# Substitutions in a nanobody against a bacterial M67 family peptidase

The starting design was a 116-residue nanobody (VHH), modelled with all three CDR loops against a bacterial M67 family peptidase. Both the structures and the changes in binding came from computation, with nothing measured at the bench.

Target sequence: MKNETLTLAAHLIEAMIEHARNELPNECCGVLIGRYGVFERAIPITSIHPSPDSYFMSPEEQIEIFTELGKSGESFLGIYHSHPDGPAFPSGMDLKLAFHPEAVYLIISLKDRNHPEVRAYRIERENLSEILINTTAG

Starting design: QVQLVESGGGLVQPRGSLRLSCAASGFTEGFLAMSWYRQAPGKEREMVSTIFIGDGRTNYSDSVKGRFTISRDNAKNTVYLHMNSLKPEDTAVYYCNALLNFYFPWGQGTQVTVSS

A model of the two together, with the target as the first chain:
Amino acid sequence: MKNETLTLAAHLIEAMIEHARNELPNECCGVLIGRYGVFERAIPITSIHPSPDSYFMSPEEQIEIFTELGKSGESFLGIYHSHPDGPAFPSGMDLKLAFHPEAVYLIISLKDRNHPEVRAYRIERENLSEILINTTAG
Amino acid sequence: QVQLVESGGGLVQPRGSLRLSCAASGFTEGFLAMSWYRQAPGKEREMVSTIFIGDGRTNYSDSVKGRFTISRDNAKNTVYLHMNSLKPEDTAVYYCNALLNFYFPWGQGTQVTVSS
């Protein structure tokens, strides 16, 4: 059986984990962008109304990023957020907010602060499948 | 899913007024902003006004400042565009949209025509 895999450079994972740590005790959020399906950048986004169990991406920052993607030719590839005290698994609300079946949804769990867990998913109409992360040097 | 339905367009004389409505249904709890855009024949779609759900701030394009007002009725999940002092250059199809987590659903549009 072939499992779906996702290739991510280590520095992107490290940046997302650092962002998640810096936002404790609240959830962090951001987006992954790149070209030709290759993940190139993880962009942190301000969560308005900070909360330990939800996030709300700044609408101004979303509009700014969307505009820059149109100019640069880069594509929106995924969304990441953190669970300070929960598992690296989508909540019911995460499933309802997943409007992009072609996107990757990454969740960083800091439930164990010393051993962050990062997992990735495809989500379509609340159907969930896990994507295995293949981390590359870089 | 999210659906947006615009209404209230029509034919109006210069210096007249109209109120557009955009009714939202489906999953509206995740809305971060709601906006009005317009597209005149042969022109690109342009932002008219935005209301931000979190703090209620509003933005307007320079071409409509002082003439148009955006407001929102949270209980009805409805946003309004009050258009006053209408000019022929305001003639366009007006579109409502909402912003969620990089999801940007649009309504089908409502025609506003300001006679010359």

Numbering runs sequentially along each chain and follows no antibody scheme. In CDR1, F27 lay against target M93, K96, L97 and F99, while L32 met target F56 and P59. CDR2 sat by target P59 and E60 at the start of a helix. CDR3 reached from that helix to the target loop carrying F99 and H100, placing binder F102 in a largely hydrophobic pocket.

Each substitution was made in the working design, meaning the best one up to that point.

## L to S at position 99

Binder L99, in CDR3, rested against target P59, Q62 and I63. The serine variant's affinity was estimated to be lower than the working design's, so leucine stayed. The complex could not be modelled reliably, but a small polar side chain would probably cover less of the helix's nonpolar surface.

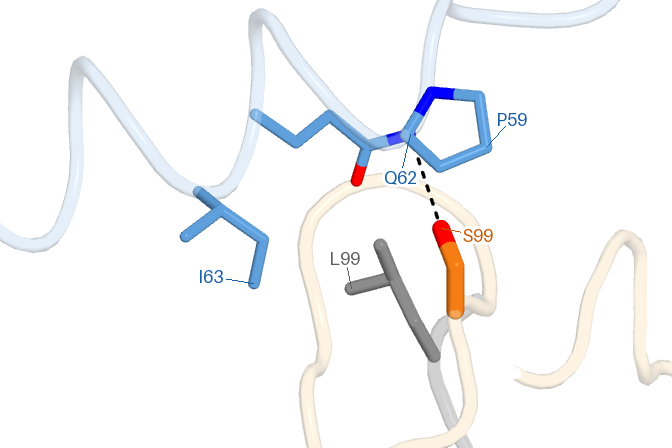
L to S at position 99 beside target P59, Q62 and I63, with the old side chain gray, the new one orange and target residues blue. These views use one predicted model apiece and draw its polar contacts as dashes; only those that persist from model to model count as bonds in the text.

## Y to T at position 103

Binder Y103, also in CDR3, leaned on target F99. Threonine brought a predicted loss of affinity and was dropped. No dependable binding geometry emerged, though the loss of contact between two aromatic rings was a plausible cause.

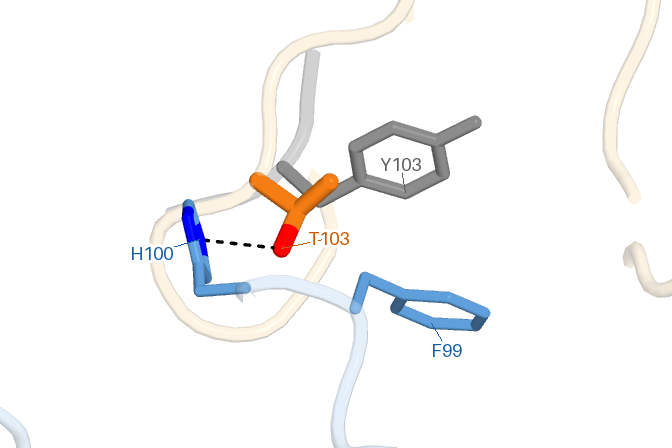
Y to T at position 103, with target F99 and H100.

## Y to V at position 103

This design put valine in place of the tyrosine that met target F99. It was predicted to be a worse binder than the working design and was set aside. Its placement on the target was uncertain. Valine resembles threonine in shape but is nonpolar, which suggested that hydrophobicity could not replace the ring's reach and flat face.

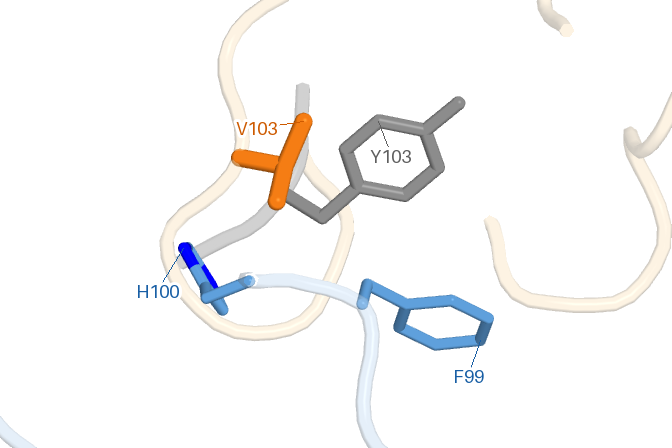
Y to V at position 103, with target F99 and H100.

## Y to E at position 103

Glutamate offered a flexible, charged side chain where tyrosine had touched target F99. Predicted engagement with the target faded, and tyrosine was retained. The model again gave no trustworthy arrangement. All three replacements lacked a ring, consistent with an aromatic preference here.

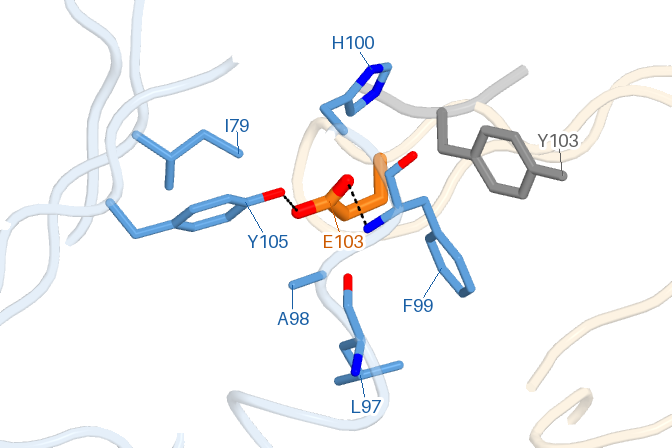
Y to E at position 103, with target residues including L97, F99, H100 and Y105.

## E to S at position 29

Binder E29, in CDR1, had no consistent partner on the target. Placing serine there left predicted binding about where it was, and the working design kept glutamate. Serine found no partner either, which probably explained why removing the charge mattered little.

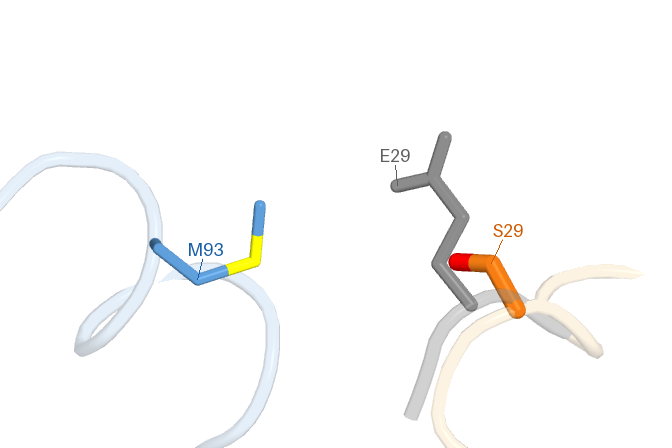
E to S at position 29, with target M93.

## F to L at position 102

Binder F102 nestled among target V31, I45, M57, Q62, I65 and F76, with backbone hydrogen bonds to target Q62 and H100. With leucine, binding was expected to be comparable, so phenylalanine remained.

Leucine preserved both hydrogen bonds and traded target I45 and I65 for F66 and I79. Binder N101 gained hydrogen bonds to the backbone of target Y55 and M57, while binder L32, F52 and L99 lost some contact with the helix. The pocket seemed to accept either hydrophobic residue, with nearby gains and losses perhaps cancelling.

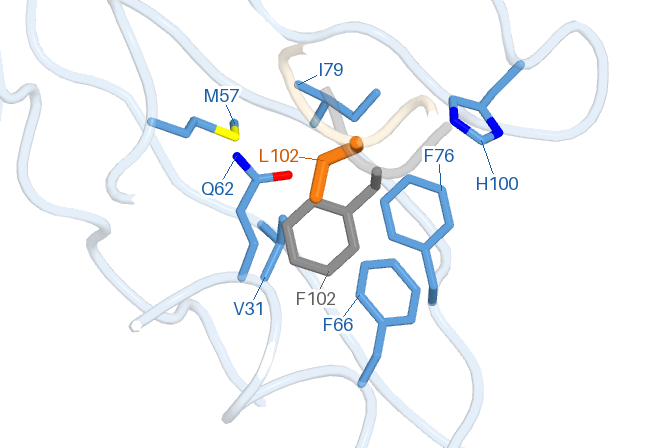
F to L at position 102, among target V31, M57, Q62, F66, F76, I79 and H100.

## G to F at position 30

Binder G30, in CDR1, only grazed target L97. The phenylalanine variant's affinity was estimated to be far higher, and it became the working design.

The new ring lay against target M93 and L97, while binder F27 gave up its contact with L97. Binder N101 lost its backbone hydrogen bond to target H100, but settled against target L97 and F99 and hydrogen-bonded to the L97 backbone. The gain probably came from covering a hydrophobic patch that glycine, with no side chain, had left partly open. The adjustment in CDR3 may also have helped.

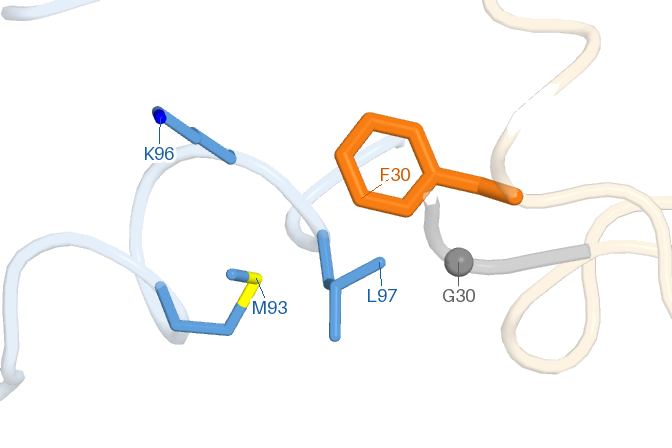
G to F at position 30, with target M93, K96 and L97.

## F to W at position 52

Binder F52, in CDR2, now touched target P59, E60 and I63. Tryptophan gave a predicted drop in affinity and was not kept.

The larger ring met target P59 and E60 but not I63. Binder L99 also lost target I63, and binder N101 lost its hydrogen bonds to the target's Y55 side chain and L97 backbone. New contacts formed, including a bond from N101 to the target Y55 backbone, but the extra bulk apparently nudged the interface into a poorer fit.

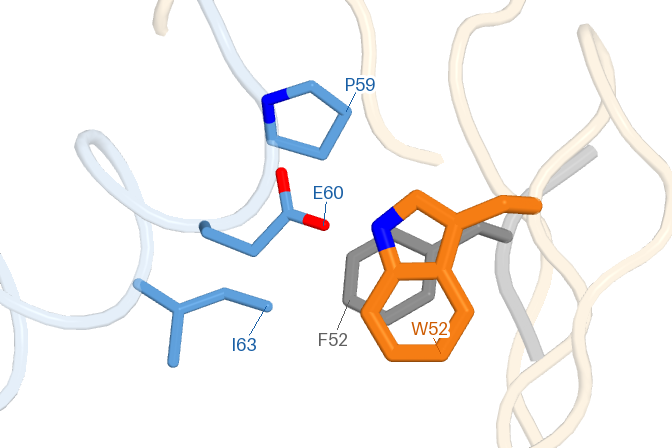
F to W at position 52, with target P59, E60 and I63.

## N to S at position 101

Binder N101 hydrogen-bonded to target Y55 and the backbone of target L97, and lay against L97 and F99. The serine variant was predicted to be a far worse binder than the working design, so asparagine stayed.

Serine held only the contact with target F99, and binder framework residue W106 parted from target F66. Asparagine's amide can donate and accept hydrogen bonds through separate atoms, and serine was probably too short to bridge the same partners.

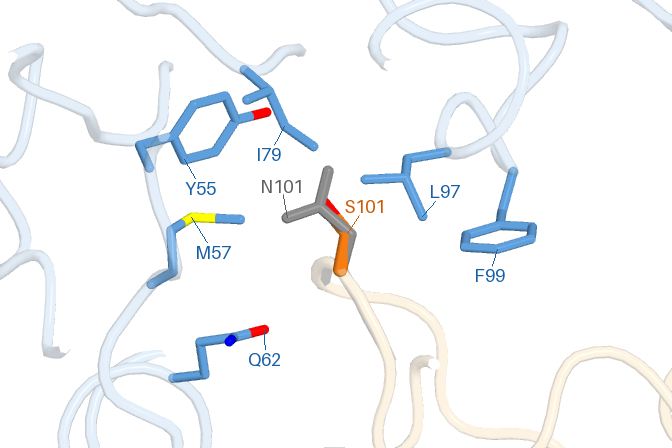
N to S at position 101, with target residues including Y55, L97 and F99.

## R to N at position 57

Binder R57, in CDR2, formed a salt bridge with target E60. With asparagine, modelled engagement remained about steady, and the working design was unchanged. Asparagine made no lasting contact with the target, so the bridge appeared to add little. That is common for surface charge pairs, which compete with water.

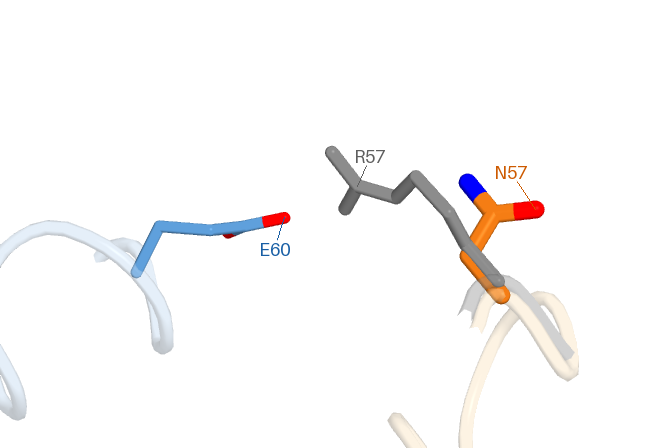
R to N at position 57, with target E60.

## T to I at position 28

Binder T28, in CDR1, did not regularly touch the target. Isoleucine, when placed in the working design, shifted predicted binding favorably and was carried forward alongside F30. It made no regular contact either, so the contacts did not explain the gain. An effect on the loop's shape was one possibility.

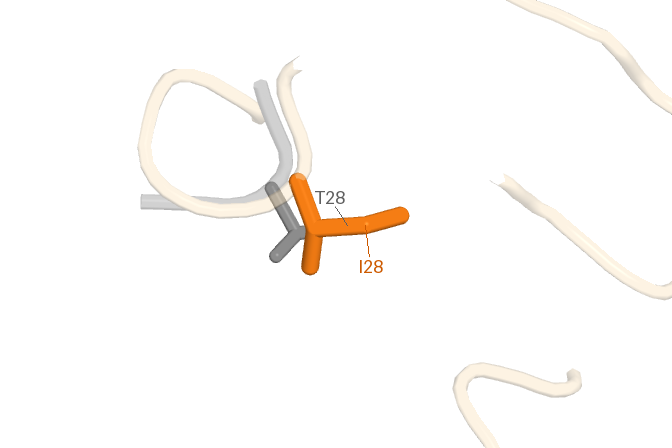
T to I at position 28, with no target residue near enough to be drawn.

## L to Q at position 32

Binder L32 sat against target F56 and P59. With glutamine there, binding was expected to be better, and Q32 joined I28 and F30 in the working design.

Glutamine kept both contacts and added a hydrogen bond to target Q62. Its methylene groups probably stood in for leucine's nonpolar surface, while its amide reached a polar partner that leucine could not use.

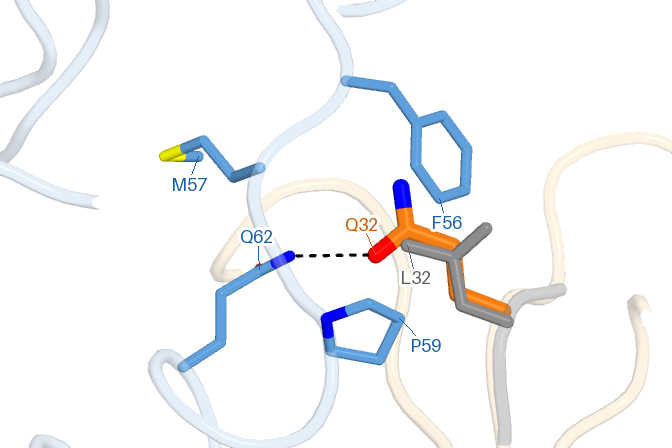
L to Q at position 32, with target F56, M57, P59 and Q62.

## F to R at position 52

Binder F52 still spanned target P59, E60 and I63. The arginine variant's affinity was estimated to fall below the working design's, and phenylalanine was retained.

Arginine touched target P59 and formed a salt bridge with E60, but missed I63. Binder R57 lost its own bridge to target E60, and binder N101 no longer rested on target L97. One charge pair thus seemed merely to replace another. Like tryptophan, arginine gave up target I63, suggesting that this hydrophobic contact was part of phenylalanine's advantage.

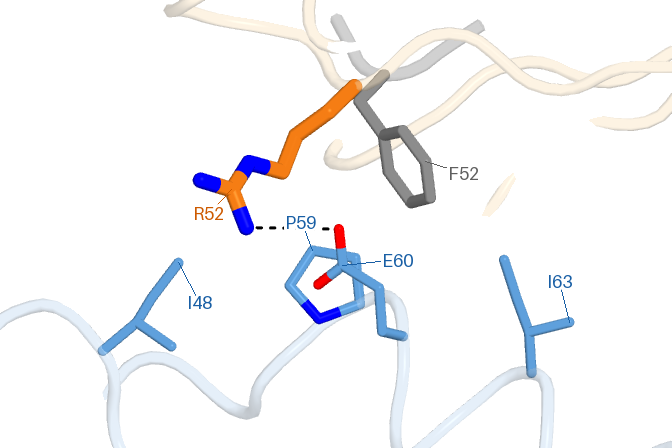
F to R at position 52, with target I48, P59, E60 and I63.

## L to S at position 99, alongside I28, F30 and Q32

In the working design, binder L99 continued to cover target P59, Q62 and I63. Serine produced a large predicted loss of affinity, and leucine stayed.

Serine made only glancing contact with target I63. Binder F104 lost its contact with that residue too, and binder N101 no longer lay against target L97. A new hydrogen bond from binder Q32 to the target M57 backbone evidently did not compensate. Losses in both backgrounds suggested that the helix needed leucine's nonpolar bulk against it.

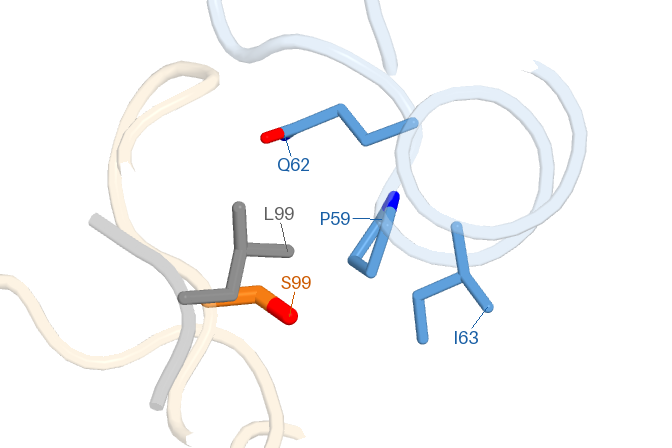
L to S at position 99, with target P59, Q62 and I63.

## F to G at position 30

Binder F30 by now lay against target L97 and F99, and this design restored the original glycine. It was predicted to bind worse than the working design, so F30 was kept.

Glycine had no persistent contact with the target, and binder N101 ceased to rest on target L97. The ring therefore seemed to matter even with I28 and Q32 present, probably both covering the patch and supporting CDR3.

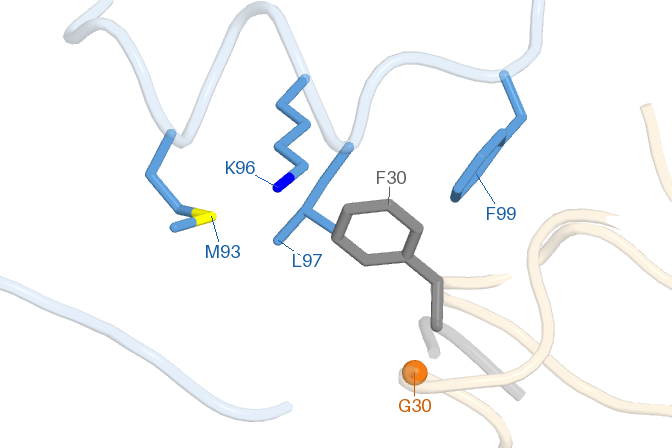
F to G at position 30, with target M93, K96, L97 and F99.

## The resulting design

The best design overall carried T to I at position 28, G to F at position 30 and L to Q at position 32, all in CDR1. It was predicted to bind far better than the starting design, and its interface was modelled with confidence.

Final sequence: QVQLVESGGGLVQPRGSLRLSCAASGFIEFFQAMSWYRQAPGKEREMVSTIFIGDGRTNYSDSVKGRFTISRDNAKNTVYLHMNSLKPEDTAVYYCNALLNFYFPWGQGTQVTVSS

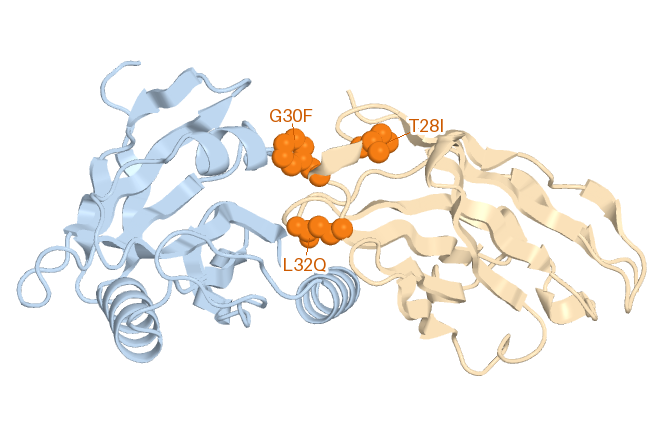
The whole final complex, with the target pale blue, the binder pale orange and side chains that differ from the start as orange spheres.

## What this target wanted from a binder

The predictions favored hydrophobic cover over two target surfaces. The helix bearing P59 and I63 was best served by binder L99 and F52, with F104 and W106 extending the contact to target F66. The patch around target L97 and F99 favored aromatic rings at binder positions 30 and 103. The pocket lined by target V31 and F76 accepted phenylalanine or leucine at binder position 102.

Amide side chains were favored where they reached hydrogen-bond partners: binder N101 with target Y55 and the L97 backbone, and binder Q32 with target Q62. Isoleucine was preferred at binder position 28 for unclear reasons, while the charges at positions 29 and 57 appeared dispensable.

The predictions argued against shrinking binder L99 or N101 to serine, removing the rings at positions 30 and 103, or replacing F52 with bulkier tryptophan or charged arginine.